Minibinder substitutions against a DUF3630 family protein

The target is a DUF3630 family protein from Colwelliaceae.

Target sequence: MNQAILFNDDFQYIDAQSCWCFTGMLSGARITIYIQAPKRDITDALKFELEELIEDYLEDEEPDEDNIIRLTI

Starting binder: NPELEKEKEALKAIIVELLGPIQRRLLAEHGVDPEAVAEKVKEFRDQLPAIIENKLKEGKSHEDIIKEIADFFAKQVKNAIKRYKLANQ

This is the structural model for those sequences.
Amino acid sequence: MNQAILFNDDFQYIDAQSCWCFTGMLSGARITIYIQAPKRDITDALKFELEELIEDYLEDEEPDEDNIIRLTI
Amino acid sequence: NPELEKEKEALKAIIVELLGPIQRRLLAEHGVDPEAVAEKVKEFRDQLPAIIENKLKEGKSHEDIIKEIADFFAKQVKNAIKRYKLANQ
């Protein structure tokens, strides 16, 4: 499947879960992404690092049946 | 569903005519060559029918669909330019 995720640029950090949350579109479906990681200042560089991580993940993996991706870094 | 396919093709035709001007304006504004966004533009175009279909299934008007997709495309191009510049600094 040669589908690339198109990110919505809606990054937020959820303090209670110590995770980043953002979304993207994949083959018309909305995908929700949670990345458990230490809180950092949100910058363009951080956004693109997280996006690249998800792009790499999707080369070999798929979102779950609820269209969610969960990672810990 | 033939009716859905007709709506998709009509909206796609309108939207495709908007993508070029948006791309050219943003490239000129930021002083970058088309290569900076070429992959993202292809990725967007490949998914456009699915994006339109989902918005139609959400019950959105054609006017809203066109505006939302144009705005979404502009955001994709802007972010691709930023990503390109960061990779080349």

All structures and binding effects here are computed, not measured.

Trial 1 makes Q47W and L86K in the binder. Q47 hydrogen-bonds to the backbone of target A4 and S27 and rests against target L6, while L86 contacts target A45 and F48. Predicted binding strength seems far lower than for the starting design, which remains the current lead. No reliable bound arrangement emerges. Tryptophan probably cannot reproduce the glutamine's hydrogen bonds, and lysine brings charge to a nonpolar patch; either could be responsible.

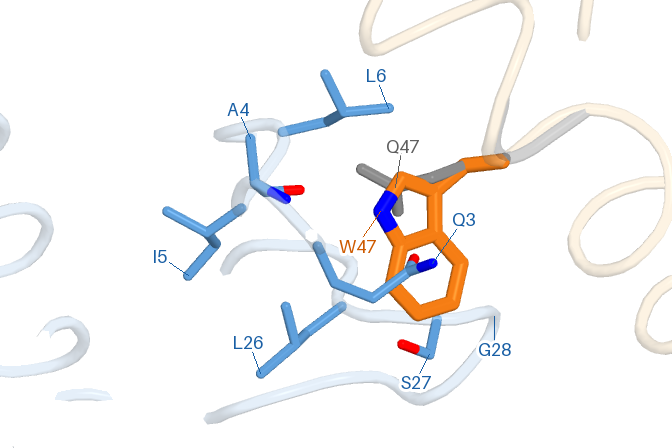
Q47W overlaid on the earlier pose near target A4, L6 and S27, with the old side chain gray, the new one orange and target residues blue. Dashes in these pictures mark polar contacts in a single prediction; the text goes by what most predictions agree on, which may be fewer bonds.

Trial 2 combines A28E, P34F and K75Q. A28 and P34 have no lasting target contact, and K75 hydrogen-bonds to the backbone of target N8. The variant is probably a better binder, by prediction, and becomes the current lead. Q75 only grazes target D9, E28 and F34 stay clear, Q47 gains target Q3, and F72 loses target N8. These contacts do not explain the gain.

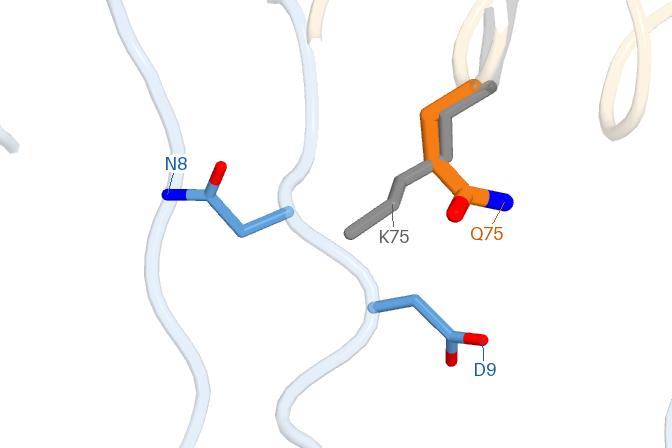
K75Q beside target N8 and D9.

Trial 3 makes E43D, I51E and F72W. E43 lies against target A4, I51 brushes target L6 and G28, and F72 covers target L6 and M25. It would seem that these leave predicted affinity lower. D43 and W72 keep their packing, W72 adds a hydrogen bond to target N8, and binder E51 grazes target M25. However, Q47 loses target Q3 and S27, and N54 stops packing against target G28, suggesting an unfavorable shift along these loops.

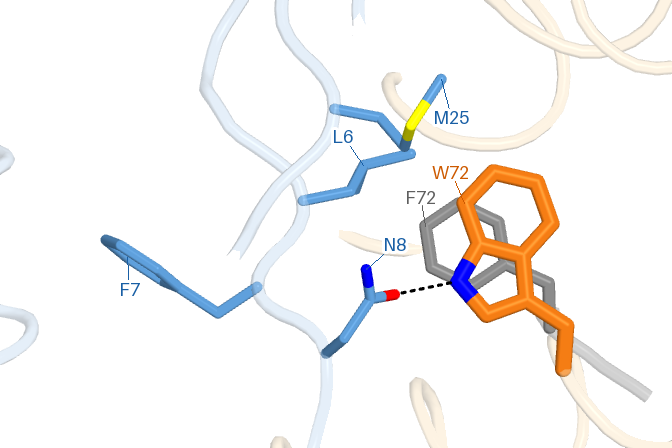
F72W among target L6, F7, N8 and M25.

Trial 4 makes Q47L, A50S and Q76W. Q47 holds the backbone of target A4 and S27, A50 skims target S27 and G28, and Q76, on helix 3, contacts target L6 and hydrogen-bonds to the backbone of target F7. Modelled binding seems much weaker than for the current lead, and the binder cannot be placed with confidence. Losing both glutamine amides may leave the target's loop backbone without partners.

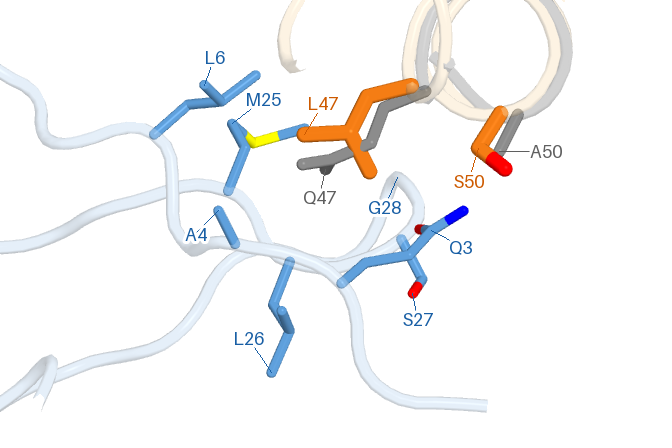
Q47L and A50S overlaid on the earlier pose near target A4, L6, S27 and G28.

Trial 5 makes F44L and D46E on helix 2, where F44 lightly touches target L6 and D46 target Q3. The prediction is for a probably worse binder. L44 and K40 now pack against target L6 and K82 forms a salt bridge with target D44, but E46 leaves the target and N54 loses its packing on target G28. The added contacts apparently do not compensate.

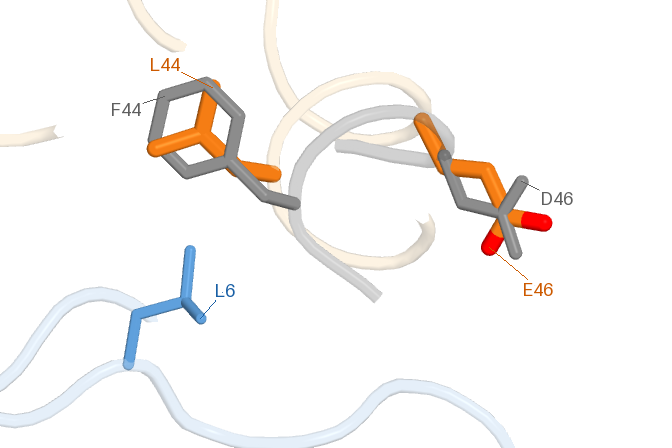
F44L and D46E, shown with target L6.

Trial 6 makes K40L, A50L and R83E. K40 grazes target I5 and L6, A50 skims target S27 and G28, and R83 lies on target F48 while forming salt bridges with target E51, E52 and E55. These appear to leave computed affinity far lower. L40 hardly reaches target L6, L50 presses on target S27, and E83 keeps only target F48. Reversing the charge beside a glutamate cluster is a likely cost, though leucine at 50 may also crowd the loop.

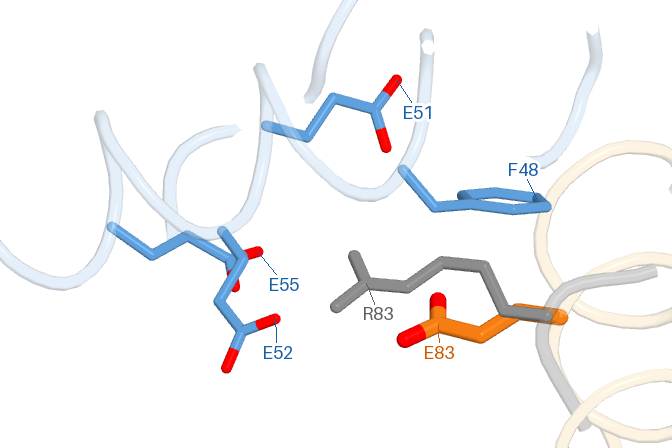
R83E facing target F48, E51, E52 and E55.

Trial 7 makes F72A and K82Y. F72 covers target L6 and M25, and K82 lies along target F48. Predicted binding strength seems far below that of the current lead, with no dependable docked structure. Alanine probably leaves a hydrophobic gap, while tyrosine removes a positive charge near target D44.

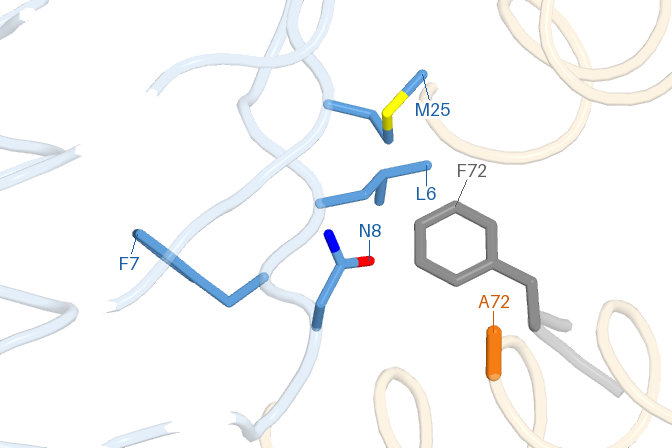
F72A beside target L6, F7, N8 and M25.

Trial 8 makes Q47L and Q76W while keeping A50. Both glutamines contact target L6 and hydrogen-bond to nearby target backbone. The variant is predicted to be a much worse binder, again without a reliable placement. A50S is therefore not needed for the drop in trial 4, but the glutamines' separate roles remain unresolved.

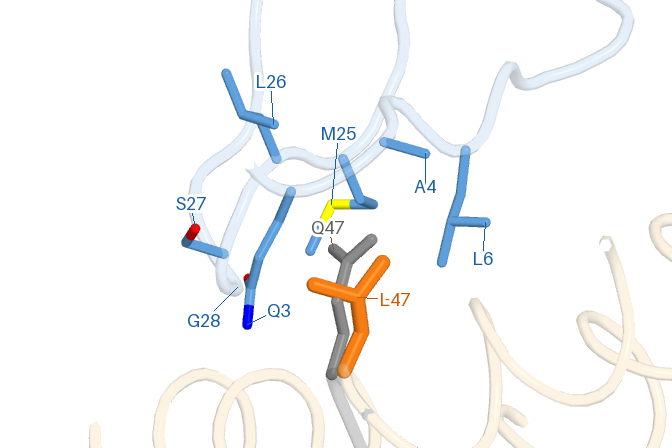
Q47L overlaid on the earlier pose near target Q3, A4, L6 and S27.

Trial 9 makes Q47M, N79H and L86N. Q47 links target A4 and S27, N79 brushes target D9 and F48, and L86 contacts target A45 and F48. It would seem that predicted affinity ends up lower. M47 packs broadly over target L6 and M25 through G28, H79 contacts target F48 and hydrogen-bonds to target E51, and N86 keeps only target F48. Flexible methionine seems to fit, but its packing may not replace the backbone hydrogen bonds.

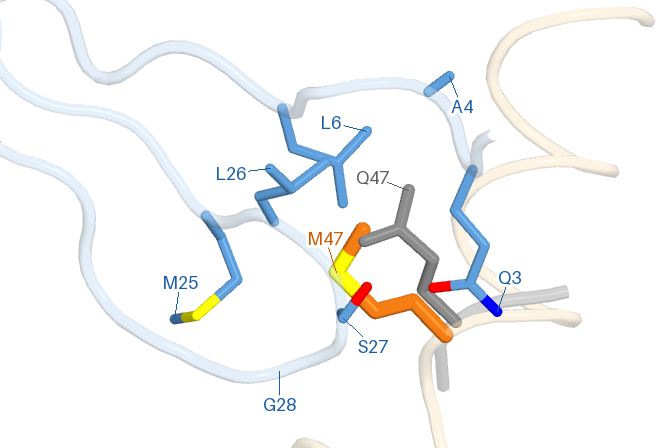
Q47M among target A4, L6, M25, L26, S27 and G28.

Trial 10 makes F34P and Q75K, leaving only A28E from trial 2. F34 is off the interface and Q75 grazes target D9. Computed binding seems weaker than for the current lead. K75 regains its hydrogen bond to target N8 and K82 its salt bridge with target D44, while P34 makes no steady contact. This suggests that F34, Q75 or both contribute to the earlier gain, for reasons the contacts do not reveal.

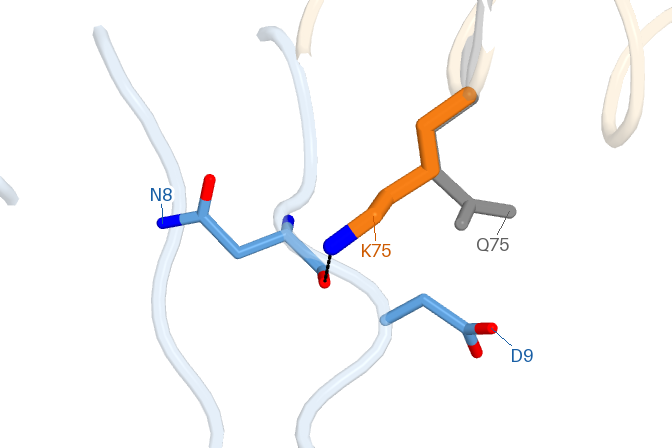
Q75K beside target N8 and D9.

Trial 11 makes Q76L, R83Q and L86E. Q76 bonds to the backbone of target F7, R83 pairs with the target's glutamates, and L86 rests on target A45 and F48. This is probably a far worse binder in the model, which finds no convincing complex. Likely causes are the lost hydrogen bond and salt bridges, and a new negative charge facing an acidic helix.

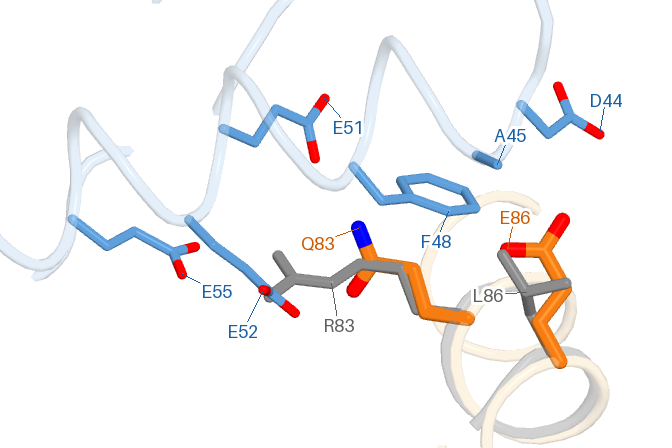
R83Q and L86E overlaid on the earlier pose near target A45, F48, E51, E52 and E55.

Trial 12 makes K57L and N79S. K57 has no steady target contact, and N79 brushes target D9 and F48. The pair appears to leave predicted affinity higher, and this variant becomes the current lead. L57 stays off the target, S79 only grazes target F48, and the backbone of D46 gains a hydrogen bond to target Q3. The binder may settle a little differently, but neither substitution can be credited alone.

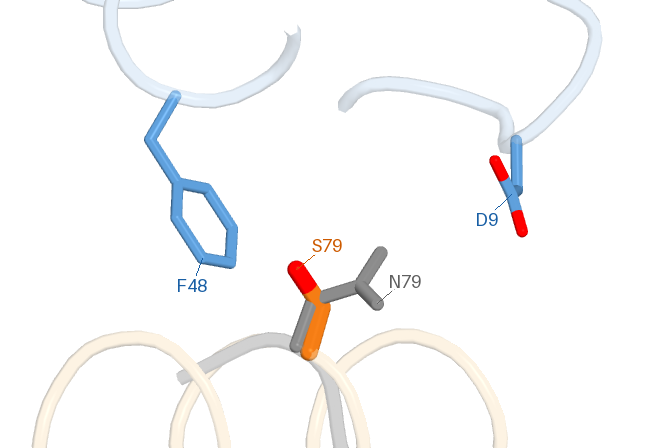
N79S near target D9 and F48.

Trial 13 makes D46S, A50L and L86V. D46 bonds through its backbone to target Q3, A50 now sits against target S27, and L86 against target F48. Predicted binding strength seems far lower than for the current lead. S46 and V86 only graze their partners, and L50 keeps target S27. Although E43 gains contacts with target Q3 and A4, N54 loses its packing on target G28, as in trial 6. Leucine may be too bulky at 50, and valine too short at 86.

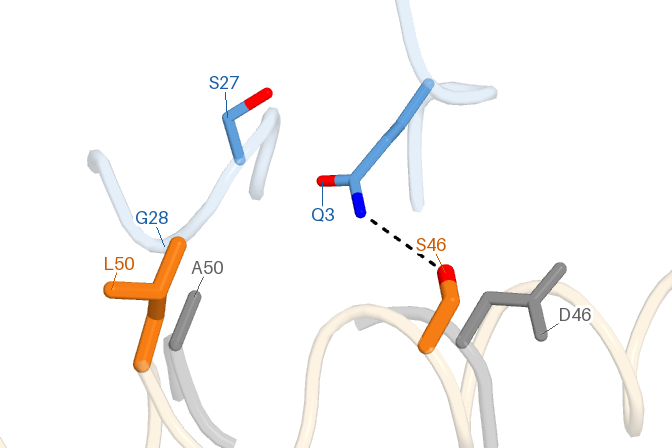
A50L and D46S near target Q3, S27 and G28.

Trial 14 makes H30N and I51L. H30 is away from the interface, and I51 brushes target L6 and G28. The change is probably neutral for modelled binding, and the current lead stays. N30 remains clear, L51 packs against target M25, and R83 loses its salt bridge with target E52. Position 51 appears to accept either hydrophobic isomer.

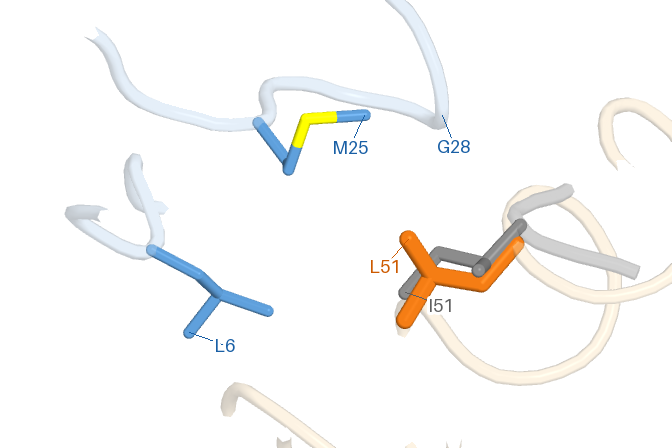
I51L among target L6, M25 and G28.

Trial 15 makes A50E and K82E. A50 touches target S27 and K82 target F48. It would seem that these leave expected affinity lower. Both glutamates keep those contacts, but E82 sits close to target D44, and D46 loses its bond to target Q3. Repulsion between like charges plausibly contributes.

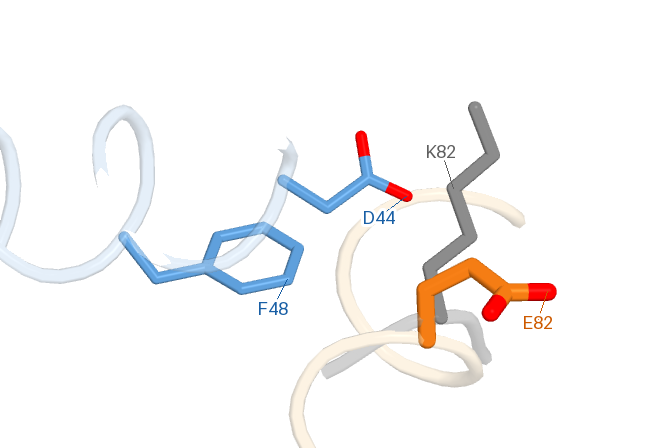
K82E beside target D44 and F48.

Trial 16 makes E43R, F72L and Q75L. E43 contacts target A4, F72 target L6 and M25, and Q75 target D9. Computed binding seems much weaker than for the current lead. R43 adds packing on target L6, a hydrogen bond to the backbone of target I5 and a salt bridge with target E55, and L75 contacts target N8 and D9. L72, however, only grazes target N8 and M25, while D46 loses its bond to target Q3 and A50 its packing on target S27. Losing the aromatic ring may outweigh the gains.

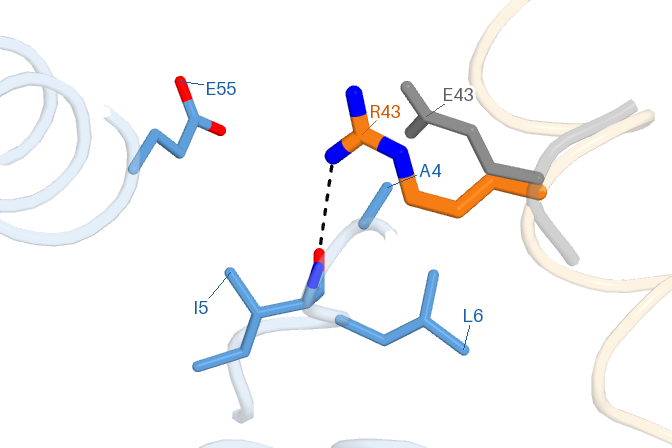
E43R among target A4, I5, L6 and E55.

The best design overall comes from trial 12. It carries A28E, P34F, K75Q, K57L and N79S, and has a confidently modelled interface.

Final binder: NPELEKEKEALKAIIVELLGPIQRRLLEEHGVDFEAVAEKVKEFRDQLPAIIENKLLEGKSHEDIIKEIADFFAQQVKSAIKRYKLANQ

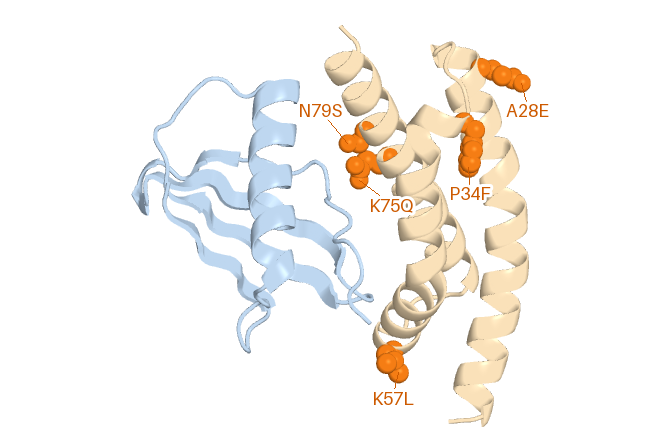
The final complex, with the target pale blue, the binder pale orange and side chains that differ from the start as orange spheres.

Most substitutions are tested in groups, so individual preferences are inferences. Along the target's loops, the predictions favor glutamine at binder positions 47 and 76, bonding to the backbone of target A4, S27 and F7. They favor phenylalanine at 72 over target L6 and M25, a small alanine at 50, and N54 seated against target G28. Along the target's acidic helix, they favor K82, R83 and L86 around target F48, with the arginine reaching target E52 and E55.

The predictions disfavor hydrophobic replacements for Q47 and Q76, bulk at 50, a smaller side chain at 72 or 86, and negative charge at 82, 83 or 86. Additional contacts alone do not ensure better predicted binding: the favored substitutions lie at the edge of the interface or outside it, and leave its central residues intact.